# Shaping a nanobody against an IS200-like transposase domain

The target is a transposase IS200-like domain-containing protein from Bacteroidales, possibly just one domain of it. The site spans two helices and neighbouring strands and loops, mixing nonpolar and charged side chains.

Target sequence: MEEKHYTQRKTPRAYFHNYDAGNYFITICTAFKKHYFGEIYHDKMTLSPIGEYCKMQWEQLTAHYPYATVPLFVVMPNHVHAIVCVEKEKNKARYRPTLGIVVGGIKREVSMFARHHGFDFGWQARYHDHIIRNSEDCNRVAEYIENNVARWQQDCFYG

Starting binder, a 121-residue nanobody: QWQLVESGGGLVQAGGSLRLSCTASGRTISSYHMGWYRQTAGNEREWVAFISTSGITIYADSVKGRFTISRDNAKNTVYLQMNSLKPEDTAVYYCARFEQTSTVRGLRFYWGQGTPVTVSS

Co-folded model of the target and the binder:
């Protein structure tokens, strides 16, 4: 069994691993959880034009931010979940500031698209991130993302 | 009653053209963004094209350069001109009106009944 103990209130090993991993589970929500990205009907997602543009921005992320990749994401009616992997070697600061630049860029592009085309749209401020620490955690997050549409009615963002 | 009615679907050979129409009854479309979606059996509805109240158009990558959306507010009608059709364009095509709701649900879709398009090889 691996040595698993935190001796004191010092910097836990969890913080050390999180800093070095560079893999994040990201959640970004629309303002007031409004369903700007589309609707789910009979367990099928239909994306709005804003939702389609948002999806495209995630698909093209690495083209705009070569140090970041997105192996998996989902666009839900009022939020996005994504796994974002940031390469440490190209990061000039801590991963968190670099992640904020990437997320902020996508949010800005989607907002500009909506404004340009006369859509009402807004984001909730900031985003939620969870540092993915190991392969078991990654698999749990991936399964959650893959099933999010099917489990929409049980989702904490439902409604 | 307020309704959207699509027409102009049918069977066409690959490389051919069709023009779909979506006519609204009851209320004018002039103050609404409009769009076209398509759906194959067992799949989610896929966005095809969008036209704003001011006539700005955007297209899905899969149809860009081949399809053209337009609107005629006087006739209360939205069109989809489909050129260079491919077998993968086979679907039921739905007209959509977009409406900002007063609830937290935000944007709502109002759908027509759909018009089937079959593109044979």
């Amino acid at each position: 069994m691996e040595e698993k103990h935190y001796t004191q209130r010092k910097t836990p090993r969890a913080y050390f691993h999180n800093y070095d991993a560079g893999n994040y589970f990201i959640t970004i929500c629309t303002a007031f959880k409004k369903h700007y990205f589309g609707e789910i009907y009979h367990d099928k997602m239909t994306l709005s034009p804003i939702g389609e543009y948002c999806k495209m921005q995630w698909e093209q992320l690495t083209a705009h931010y070569p140090y970041a990749t997105v192996p998996l994401f989902v666009v839900m009616p009022n939020h996005v979940h994504a796994i974002v992997c940031v390469e440490k070697e190209k990061n000039k600061a801590r991963y968190r500031p670099t992640l904020g630049i990437v997320v902020g860029g996508i949010k800005r592009e989607v907002s500009m698209f909506a404004r340009h085309h006369g859509f009402d749209f807004g984001w909730q401020a900031r985003y939620h991130d969870h540092i993915i620490r190991n392969s078991e955690d990654c698999n749990r997050v991936a399964e959650y993302i893959e099933n999010n549409v099917a489990r929409w009615q049980q989702d904490c963002f439902y409604g | 009653q307020w309704q959207l009615v699509e027409s102009g679907g049918g069977l066409v050979q690959a490389g051919g053209s069709l023009r779909l129409s979506c006519t609204a009854s009851g209320r004018t479309i002039s103050s609404y963004h409009m769009g076209w979606y398509r759906q194959t059996a067992g799949n989610e509805r896929e966005w095809v094209a969008f036209i704003s109240t001011s006539g700005i158009t955007i297209y899905a990558d899969s149809v860009k350069g081949r399809f053209t959306i337009s609107r005629d507010n006087a006739k209360n009608t939205v069109y989809l001109q489909m050129n260079s059709l491919k077998p993968e364009d086979t679907a039921v095509y739905y007209c959509a009106r977009f409406e900002q709701t007063s609830t937290v649900r935000g944007l709502r879709f109002y759908w027509g009944q759909g018009t089937p398009v079959t593109v044979s090889s």

Numbering is sequential along each chain, not by an antibody scheme. Mutations are always in the binder, whose binding loops are CDR1, CDR2 and CDR3. Every structure and outcome here comes from computational prediction, not laboratory measurement.

## Variant 1

What happens when CDR3 leucine 107 changes to phenylalanine?

Result: The modelled interaction gets stronger, and the mutation is kept. Leucine only grazes target His35, Tyr36 and Ser48, whereas phenylalanine nestles against Tyr36, Ser48, Ile50 and Phe119. The larger ring probably fills this mostly nonpolar patch better. Elsewhere, binder Ile56 meets target His117, and binder His33 loses a hydrogen bond to the target's Gly118 backbone.

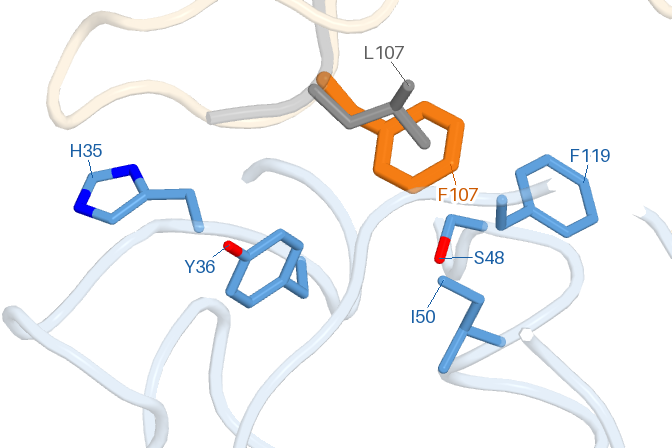
Leucine 107 (old side chain, gray) to phenylalanine (new, orange), with target Tyr36, Ser48, Ile50 and Phe119 (blue). Only one of the repeated predictions is pictured each time, with dashes for its possible hydrogen bonds; the text counts only contacts that most of the models share.

## Variant 2

How does the design respond to glutamine 100 to arginine and phenylalanine 109 to asparagine, both in CDR3?

Result: It comes out far behind in the prediction, with no reliable placement on the target. Gln100 had touched target Phe119 and hydrogen-bonded to the Asp120 backbone, while Phe109 had covered target Gly38, Glu39 and Thr46 through Ser48. Losing either arrangement could be responsible.

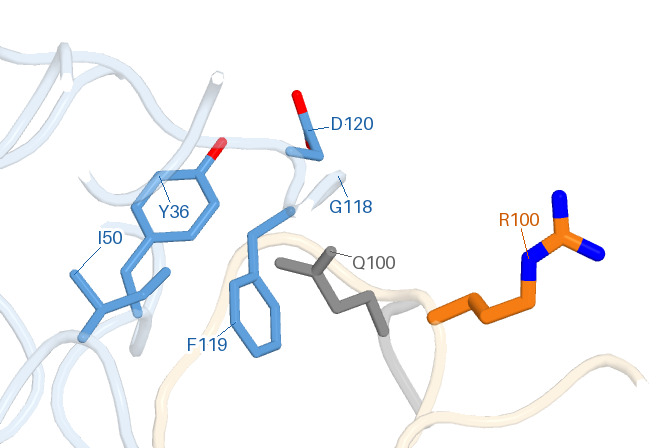
Glutamine 100 to arginine, laid onto the earlier pose, near target Phe119 and Asp120.

## Variant 3

What about threonine 103 to serine with phenylalanine 109 to valine, in the same loop?

Result: Predicted binding is much weaker, and the pose becomes uncertain. Thr103 had only skimmed target Lys34, so suspicion falls on position 109, where valine probably cannot cover what the ring did.

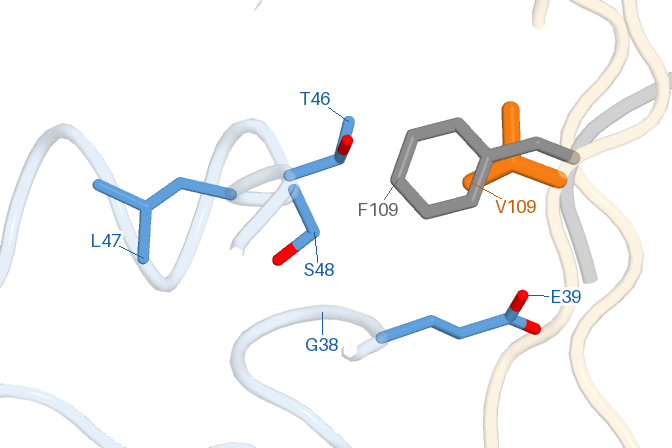
Phenylalanine 109 to valine, beside target Glu39, Thr46 and Ser48.

## Variant 4

Does changing CDR3 arginine 105 to tyrosine help or hurt?

Result: The modelled interaction gets weaker. Both residues make a backbone-to-backbone hydrogen bond with target His35, and tyrosine also leans against that histidine. The contacts do not explain the decline.

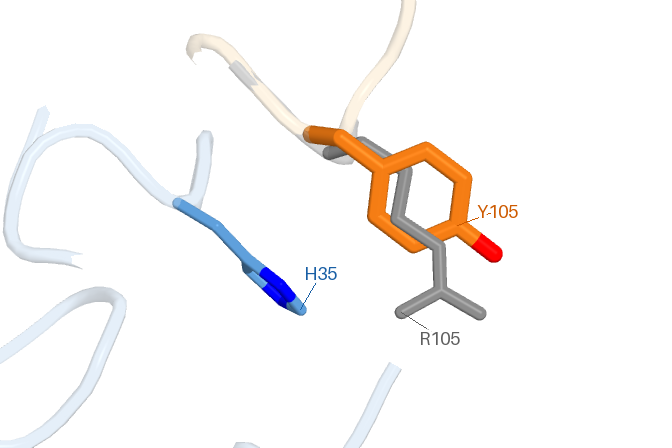
Arginine 105 to tyrosine, next to target His35.

## Variant 5

Where do valine 104 to tyrosine and phenylalanine 107 to leucine, both in CDR3, leave the design?

Result: It falls far behind in the prediction, lacking a dependable pose. Val104 had shared a backbone hydrogen bond with target His35, and Phe107 had filled the patch around target Ile50. Removing that ring undoes the earlier gain, and a bulky Tyr104 may add to the cost.

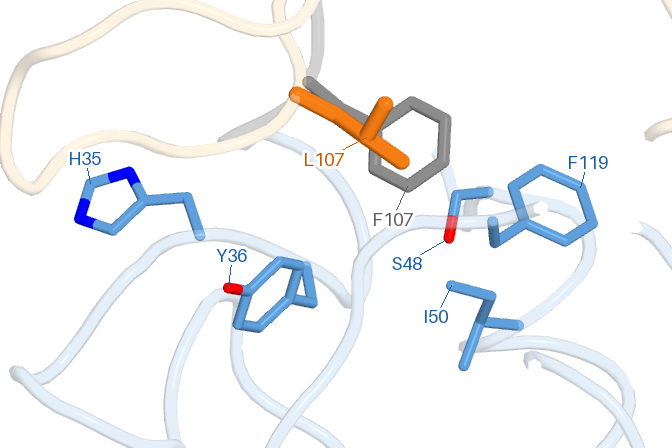
Phenylalanine 107 to leucine, among target Tyr36, Ile50 and Phe119.

## Variant 6

What follows from phenylalanine 50 to arginine in CDR2, with phenylalanine 98 to leucine in CDR3?

Result: The computed interaction weakens sharply, and no trustworthy complex emerges. Both rings had rested on target Pro49, with Phe50 also reaching target His117 and Phe119. Arginine's charge plausibly suits that surface poorly, though this pair cannot separate the two effects.

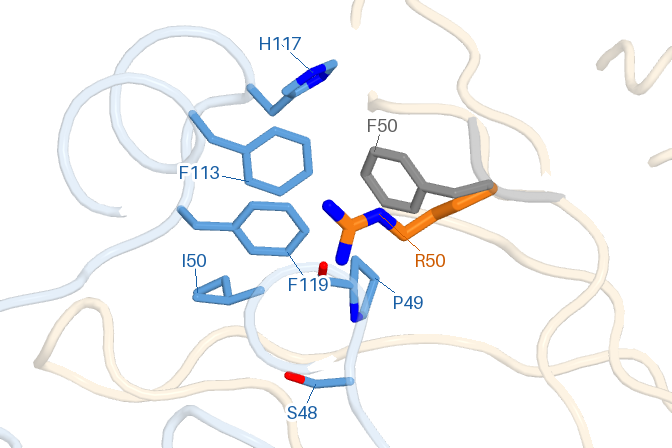
Phenylalanine 50 to arginine, laid onto the earlier pose, with target Pro49, His117 and Phe119.

## Variant 7

How do histidine 33 to methionine in CDR1 and arginine 105 to proline in CDR3 fare?

Result: The pair comes out ahead in the prediction and is carried forward. Met33 retains histidine's contact with target Phe119 and adds His117. Pro105 preserves the backbone hydrogen bond to target His35. Flexible, nonpolar methionine may fit the rings better, or proline may steady the loop.

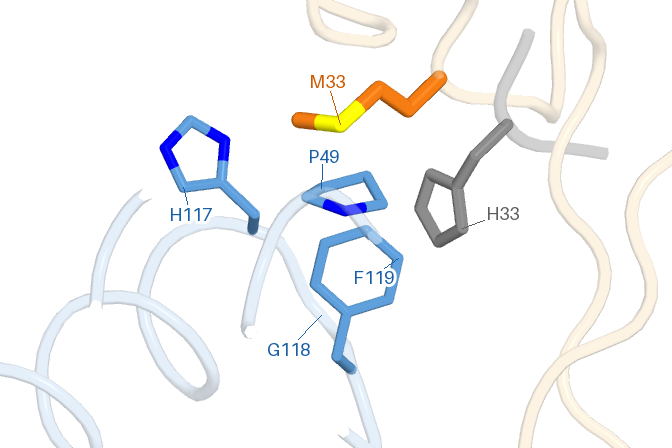
Histidine 33 to methionine, facing target His117 and Phe119.

## Variant 8

What if phenylalanine 98 to leucine is paired with valine 104 to leucine, within CDR3?

Result: The modelled interaction strengthens, making this the best design so far. Leu98 still touches target Pro49, and Leu104 settles against target Lys34, which valine only brushed. Binder Phe107 gains target Gly38, while binder Phe109 leaves Ser48. Since Leu98 is tolerated here, Arg50 looks the likelier culprit in variant 6.

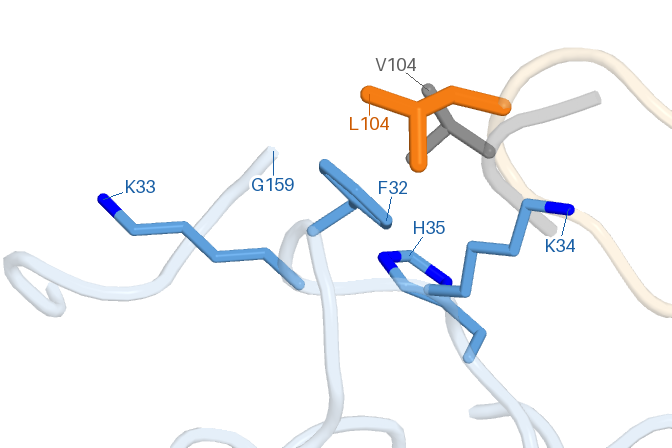
Valine 104 to leucine, near target Lys33, Lys34 and His35.

## Variant 9

Which way do the CDR3 mutations serine 102 to glutamate and proline 105 to lysine move things?

Result: Predicted binding weakens. Position 102 stays at the fringe of target Lys34. Lys105 still touches target His35 but trades their backbone hydrogen bond for a bond to the target's Gly159 backbone. Binder Leu104 also loses target Lys34. These losses may outweigh new contacts of binder Phe107 with target Tyr36, Pro49 and Ile50.

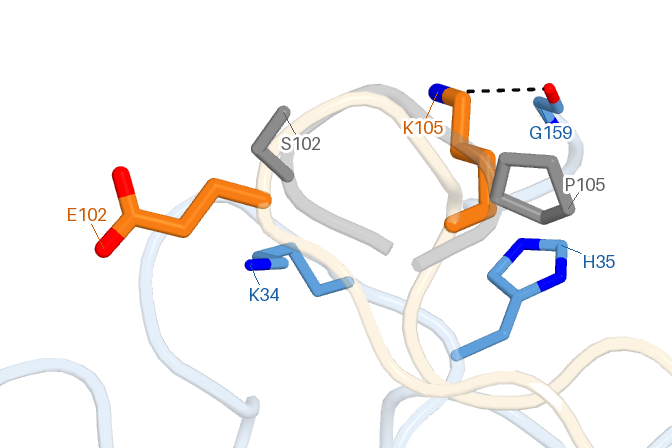
Proline 105 to lysine and serine 102 to glutamate, with target Lys34, His35 and Gly159.

## Variant 10

What comes of isoleucine 58 to phenylalanine in CDR2, alongside phenylalanine 107 to leucine in CDR3?

Result: This variant comes out behind in the prediction and docks differently. Position 58 moves from target Phe113 and His117 to Ser48, Pro49 and Glu52. Position 107 leaves target Gly38 and Ser48 for Phe113 and His116. Where the rings sit apparently helps orient the binder.

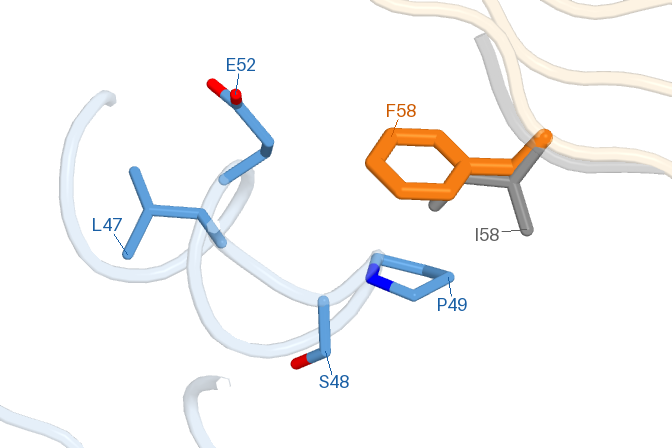
Isoleucine 58 to phenylalanine, with the old binder laid onto the new pose, by target Ser48, Pro49 and Glu52.

## Variant 11

And phenylalanine 50 to tryptophan in CDR2, with glutamine 100 to phenylalanine in CDR3?

Result: The modelled interaction gets much weaker. Trp50 keeps target Pro49 but exchanges Phe119 for Ser48 and Glu52. Phe100 lies against target Tyr36, Ile50 and Phe119, but its side chain cannot hydrogen-bond to the Asp120 backbone. That missing bond or the added bulk may be costly.

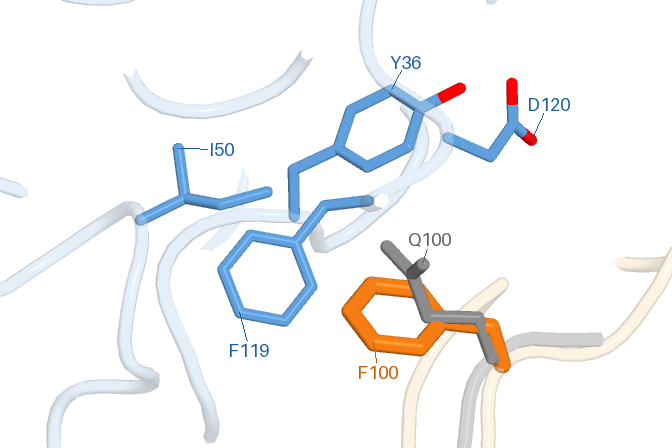
Glutamine 100 to phenylalanine, among target Tyr36, Ile50, Phe119 and Asp120.

## Variant 12

How does phenylalanine 50 to valine in CDR2 play out with serine 102 to tyrosine in CDR3?

Result: In the prediction, it trails the best design so far. Val50 reaches target Pro49 but no longer Phe119, which binder Ile58 now touches. Tyr102, like serine, hardly meets target Lys34, so the smaller side chain at 50 is the likelier cause.

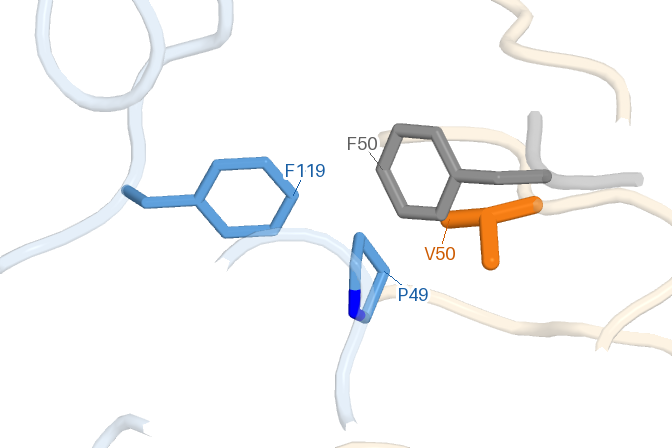
Phenylalanine 50 to valine, beside target Pro49 and Phe119.

## Variant 13

What do phenylalanine 107 to proline and phenylalanine 109 to glutamate do in CDR3?

Result: Computed binding drops steeply, leaving the binder's position unresolved. Phe107 had contacted target Gly38 and Ser48, and Phe109 target Glu39 and Thr46. Both rings disappear, and the new glutamate might repel target Glu39.

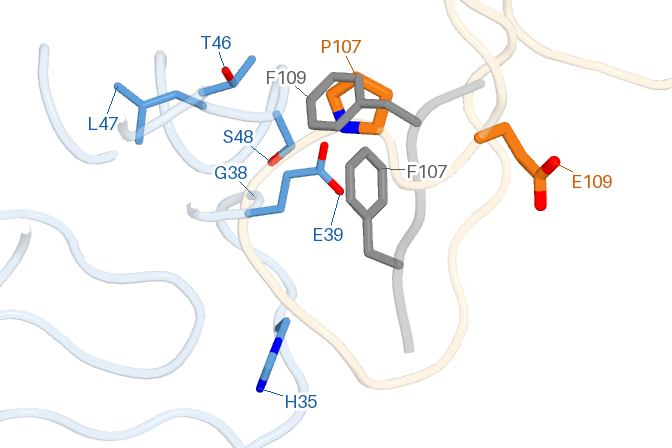
Phenylalanine 107 to proline and phenylalanine 109 to glutamate, laid onto the earlier pose, near target Gly38, Glu39, Thr46 and Ser48.

## Variant 14

What is the effect of CDR3 glutamine 100 to histidine alone?

Result: The variant lands far behind in the prediction, without a credible pose. Glutamine had lain against target Phe119 and Asp120, hydrogen-bonding to the latter's backbone. Histidine can also form hydrogen bonds, so the reach and geometry of glutamine's flexible side chain probably matter.

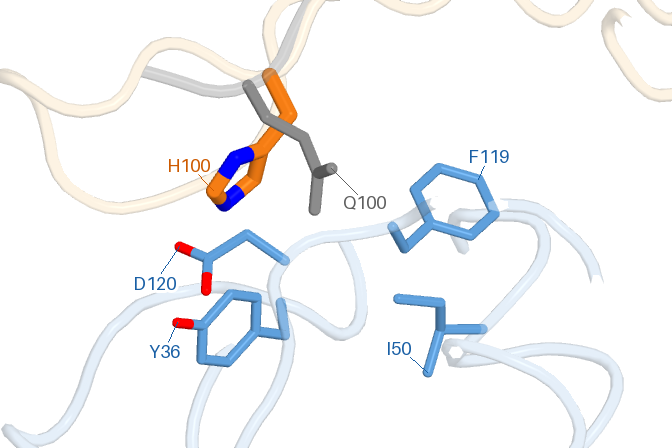
Glutamine 100 to histidine, near target Phe119 and Asp120.

## Variant 15

How about CDR2 phenylalanine 50 to arginine by itself?

Result: The modelled interaction is far weaker, and the binder cannot be placed reliably. This mutation alone is enough, probably because it puts a charge where a nonpolar ring covered target Pro49 and Phe119.

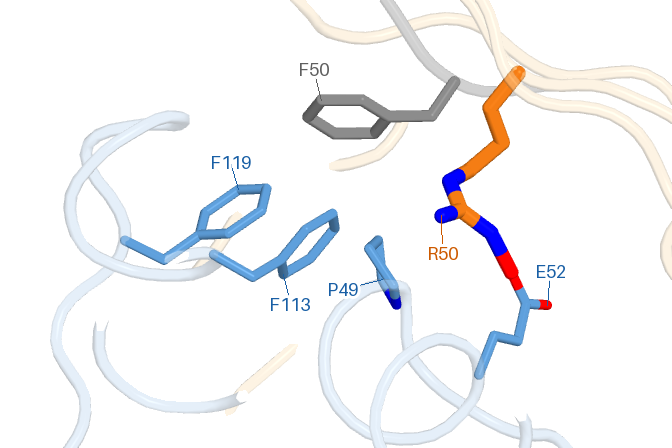
Phenylalanine 50 to arginine, with target Pro49, Glu52, Phe113 and Phe119.

## Variant 16

Where do methionine 33 to tyrosine in CDR1 and leucine 98 to isoleucine in CDR3 lead?

Result: The modelled interaction gets stronger, and both mutations stay. Met33 had touched target Phe119; Tyr33 adds target Pro49 and His117, hydrogen-bonding to the histidine. Ile98 remains on target Pro49. Tyrosine's ring and hydroxyl seem well matched to this partly polar patch, though its contribution is not isolated.

The pose also shifts: binder Trp47, Phe50 and Ile56 gain target Met56, Glu52 and His116, respectively. Binder Tyr37 and Glu44 lose hydrogen bonds to the backbones of target Leu47 and Met45.

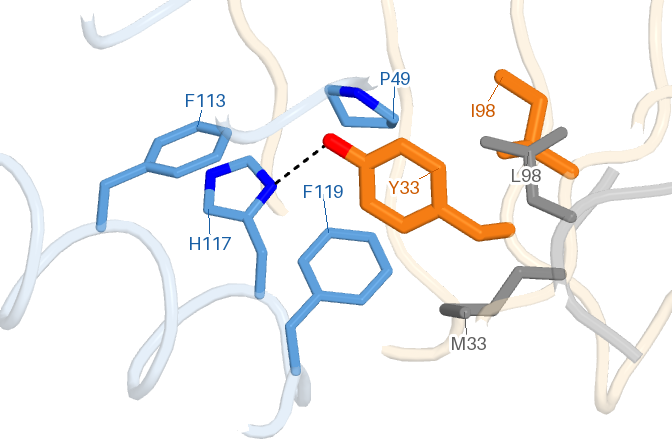
Methionine 33 to tyrosine and leucine 98 to isoleucine, by target Pro49, His117 and Phe119.

## Variant 17

What happens with tyrosine 33 to histidine in CDR1 and isoleucine 56 to lysine in CDR2?

Result: Predicted binding becomes much weaker. His33 retains only target Phe119. Lys56 hydrogen-bonds to the target's His116 backbone but gives up isoleucine's packing against His116 and His117. The pose shifts, restoring the bonds from binder Tyr37 and Glu44 while shedding contacts at target Glu52, Tyr53 and Met56. Packing along the helices may matter more than those bonds.

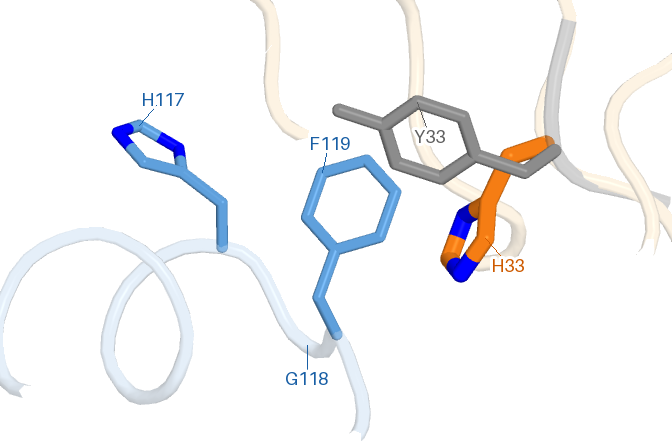
Tyrosine 33 to histidine, with the old binder laid onto the new pose, near target His117 and Phe119.

## Variant 18

How do tyrosine 33 to threonine in CDR1 and proline 105 to arginine in CDR3 compare with the best design so far?

Result: They come out behind in the prediction. Thr33 keeps target Phe119 but seems too short for Pro49 and His117. Arg105 loses proline's contact with target Glu39 and merely brushes His35 and Gly38. Hydrogen bonds form to the backbones of target Leu47 and His35, but binder Ile58 loses target His117, and binder Asp61 loses its bond to target Gln60.

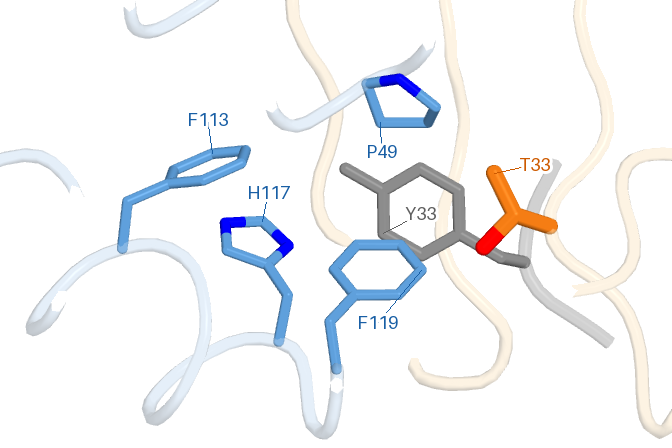
Tyrosine 33 to threonine, beside target Pro49, His117 and Phe119.

## What this target wants

The best design overall is variant 16, far ahead of the start in the prediction. It carries Tyr33, Ile98, Leu104, Pro105 and Phe107.

Final sequence: QWQLVESGGGLVQAGGSLRLSCTASGRTISSYYMGWYRQTAGNEREWVAFISTSGITIYADSVKGRFTISRDNAKNTVYLQMNSLKPEDTAVYYCARIEQTSTLPGFRFYWGQGTPVTVSS

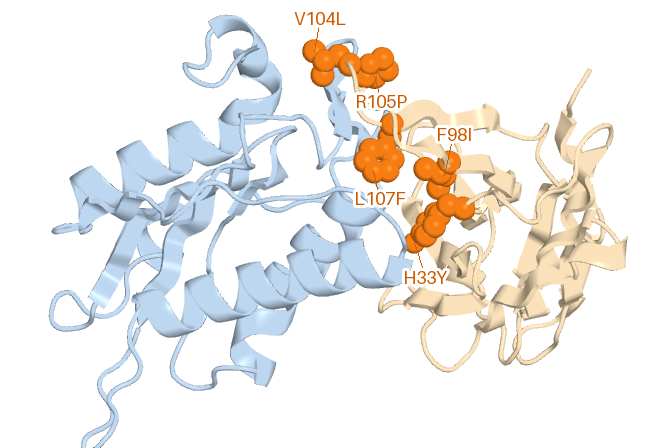
The final complex, with the target pale blue, the binder pale orange and side chains differing from the start as orange spheres.

The predictions favor aromatic and nonpolar side chains around target Pro49, Ile50, His117 and Phe119. Single mutations give the clearest support to binder Phe107 and Phe50, and to Gln100, which hydrogen-bonds to the target's Asp120 backbone.

Paired mutations suggest, less firmly, tyrosine at binder position 33, isoleucines at 56 and 58 against the target helices, and phenylalanine at 109 over target Thr46. Aliphatic residues fit at 98 and 104, as does proline at 105.

The predictions disfavor arginine at 50, replacing Gln100, and variants that shrink the rings of Tyr33, Phe50, Phe107 or Phe109. Nor do they reward bulk everywhere: variants with new rings at 58, 100, 102 or 104, or with tyrosine at 105, all come out behind.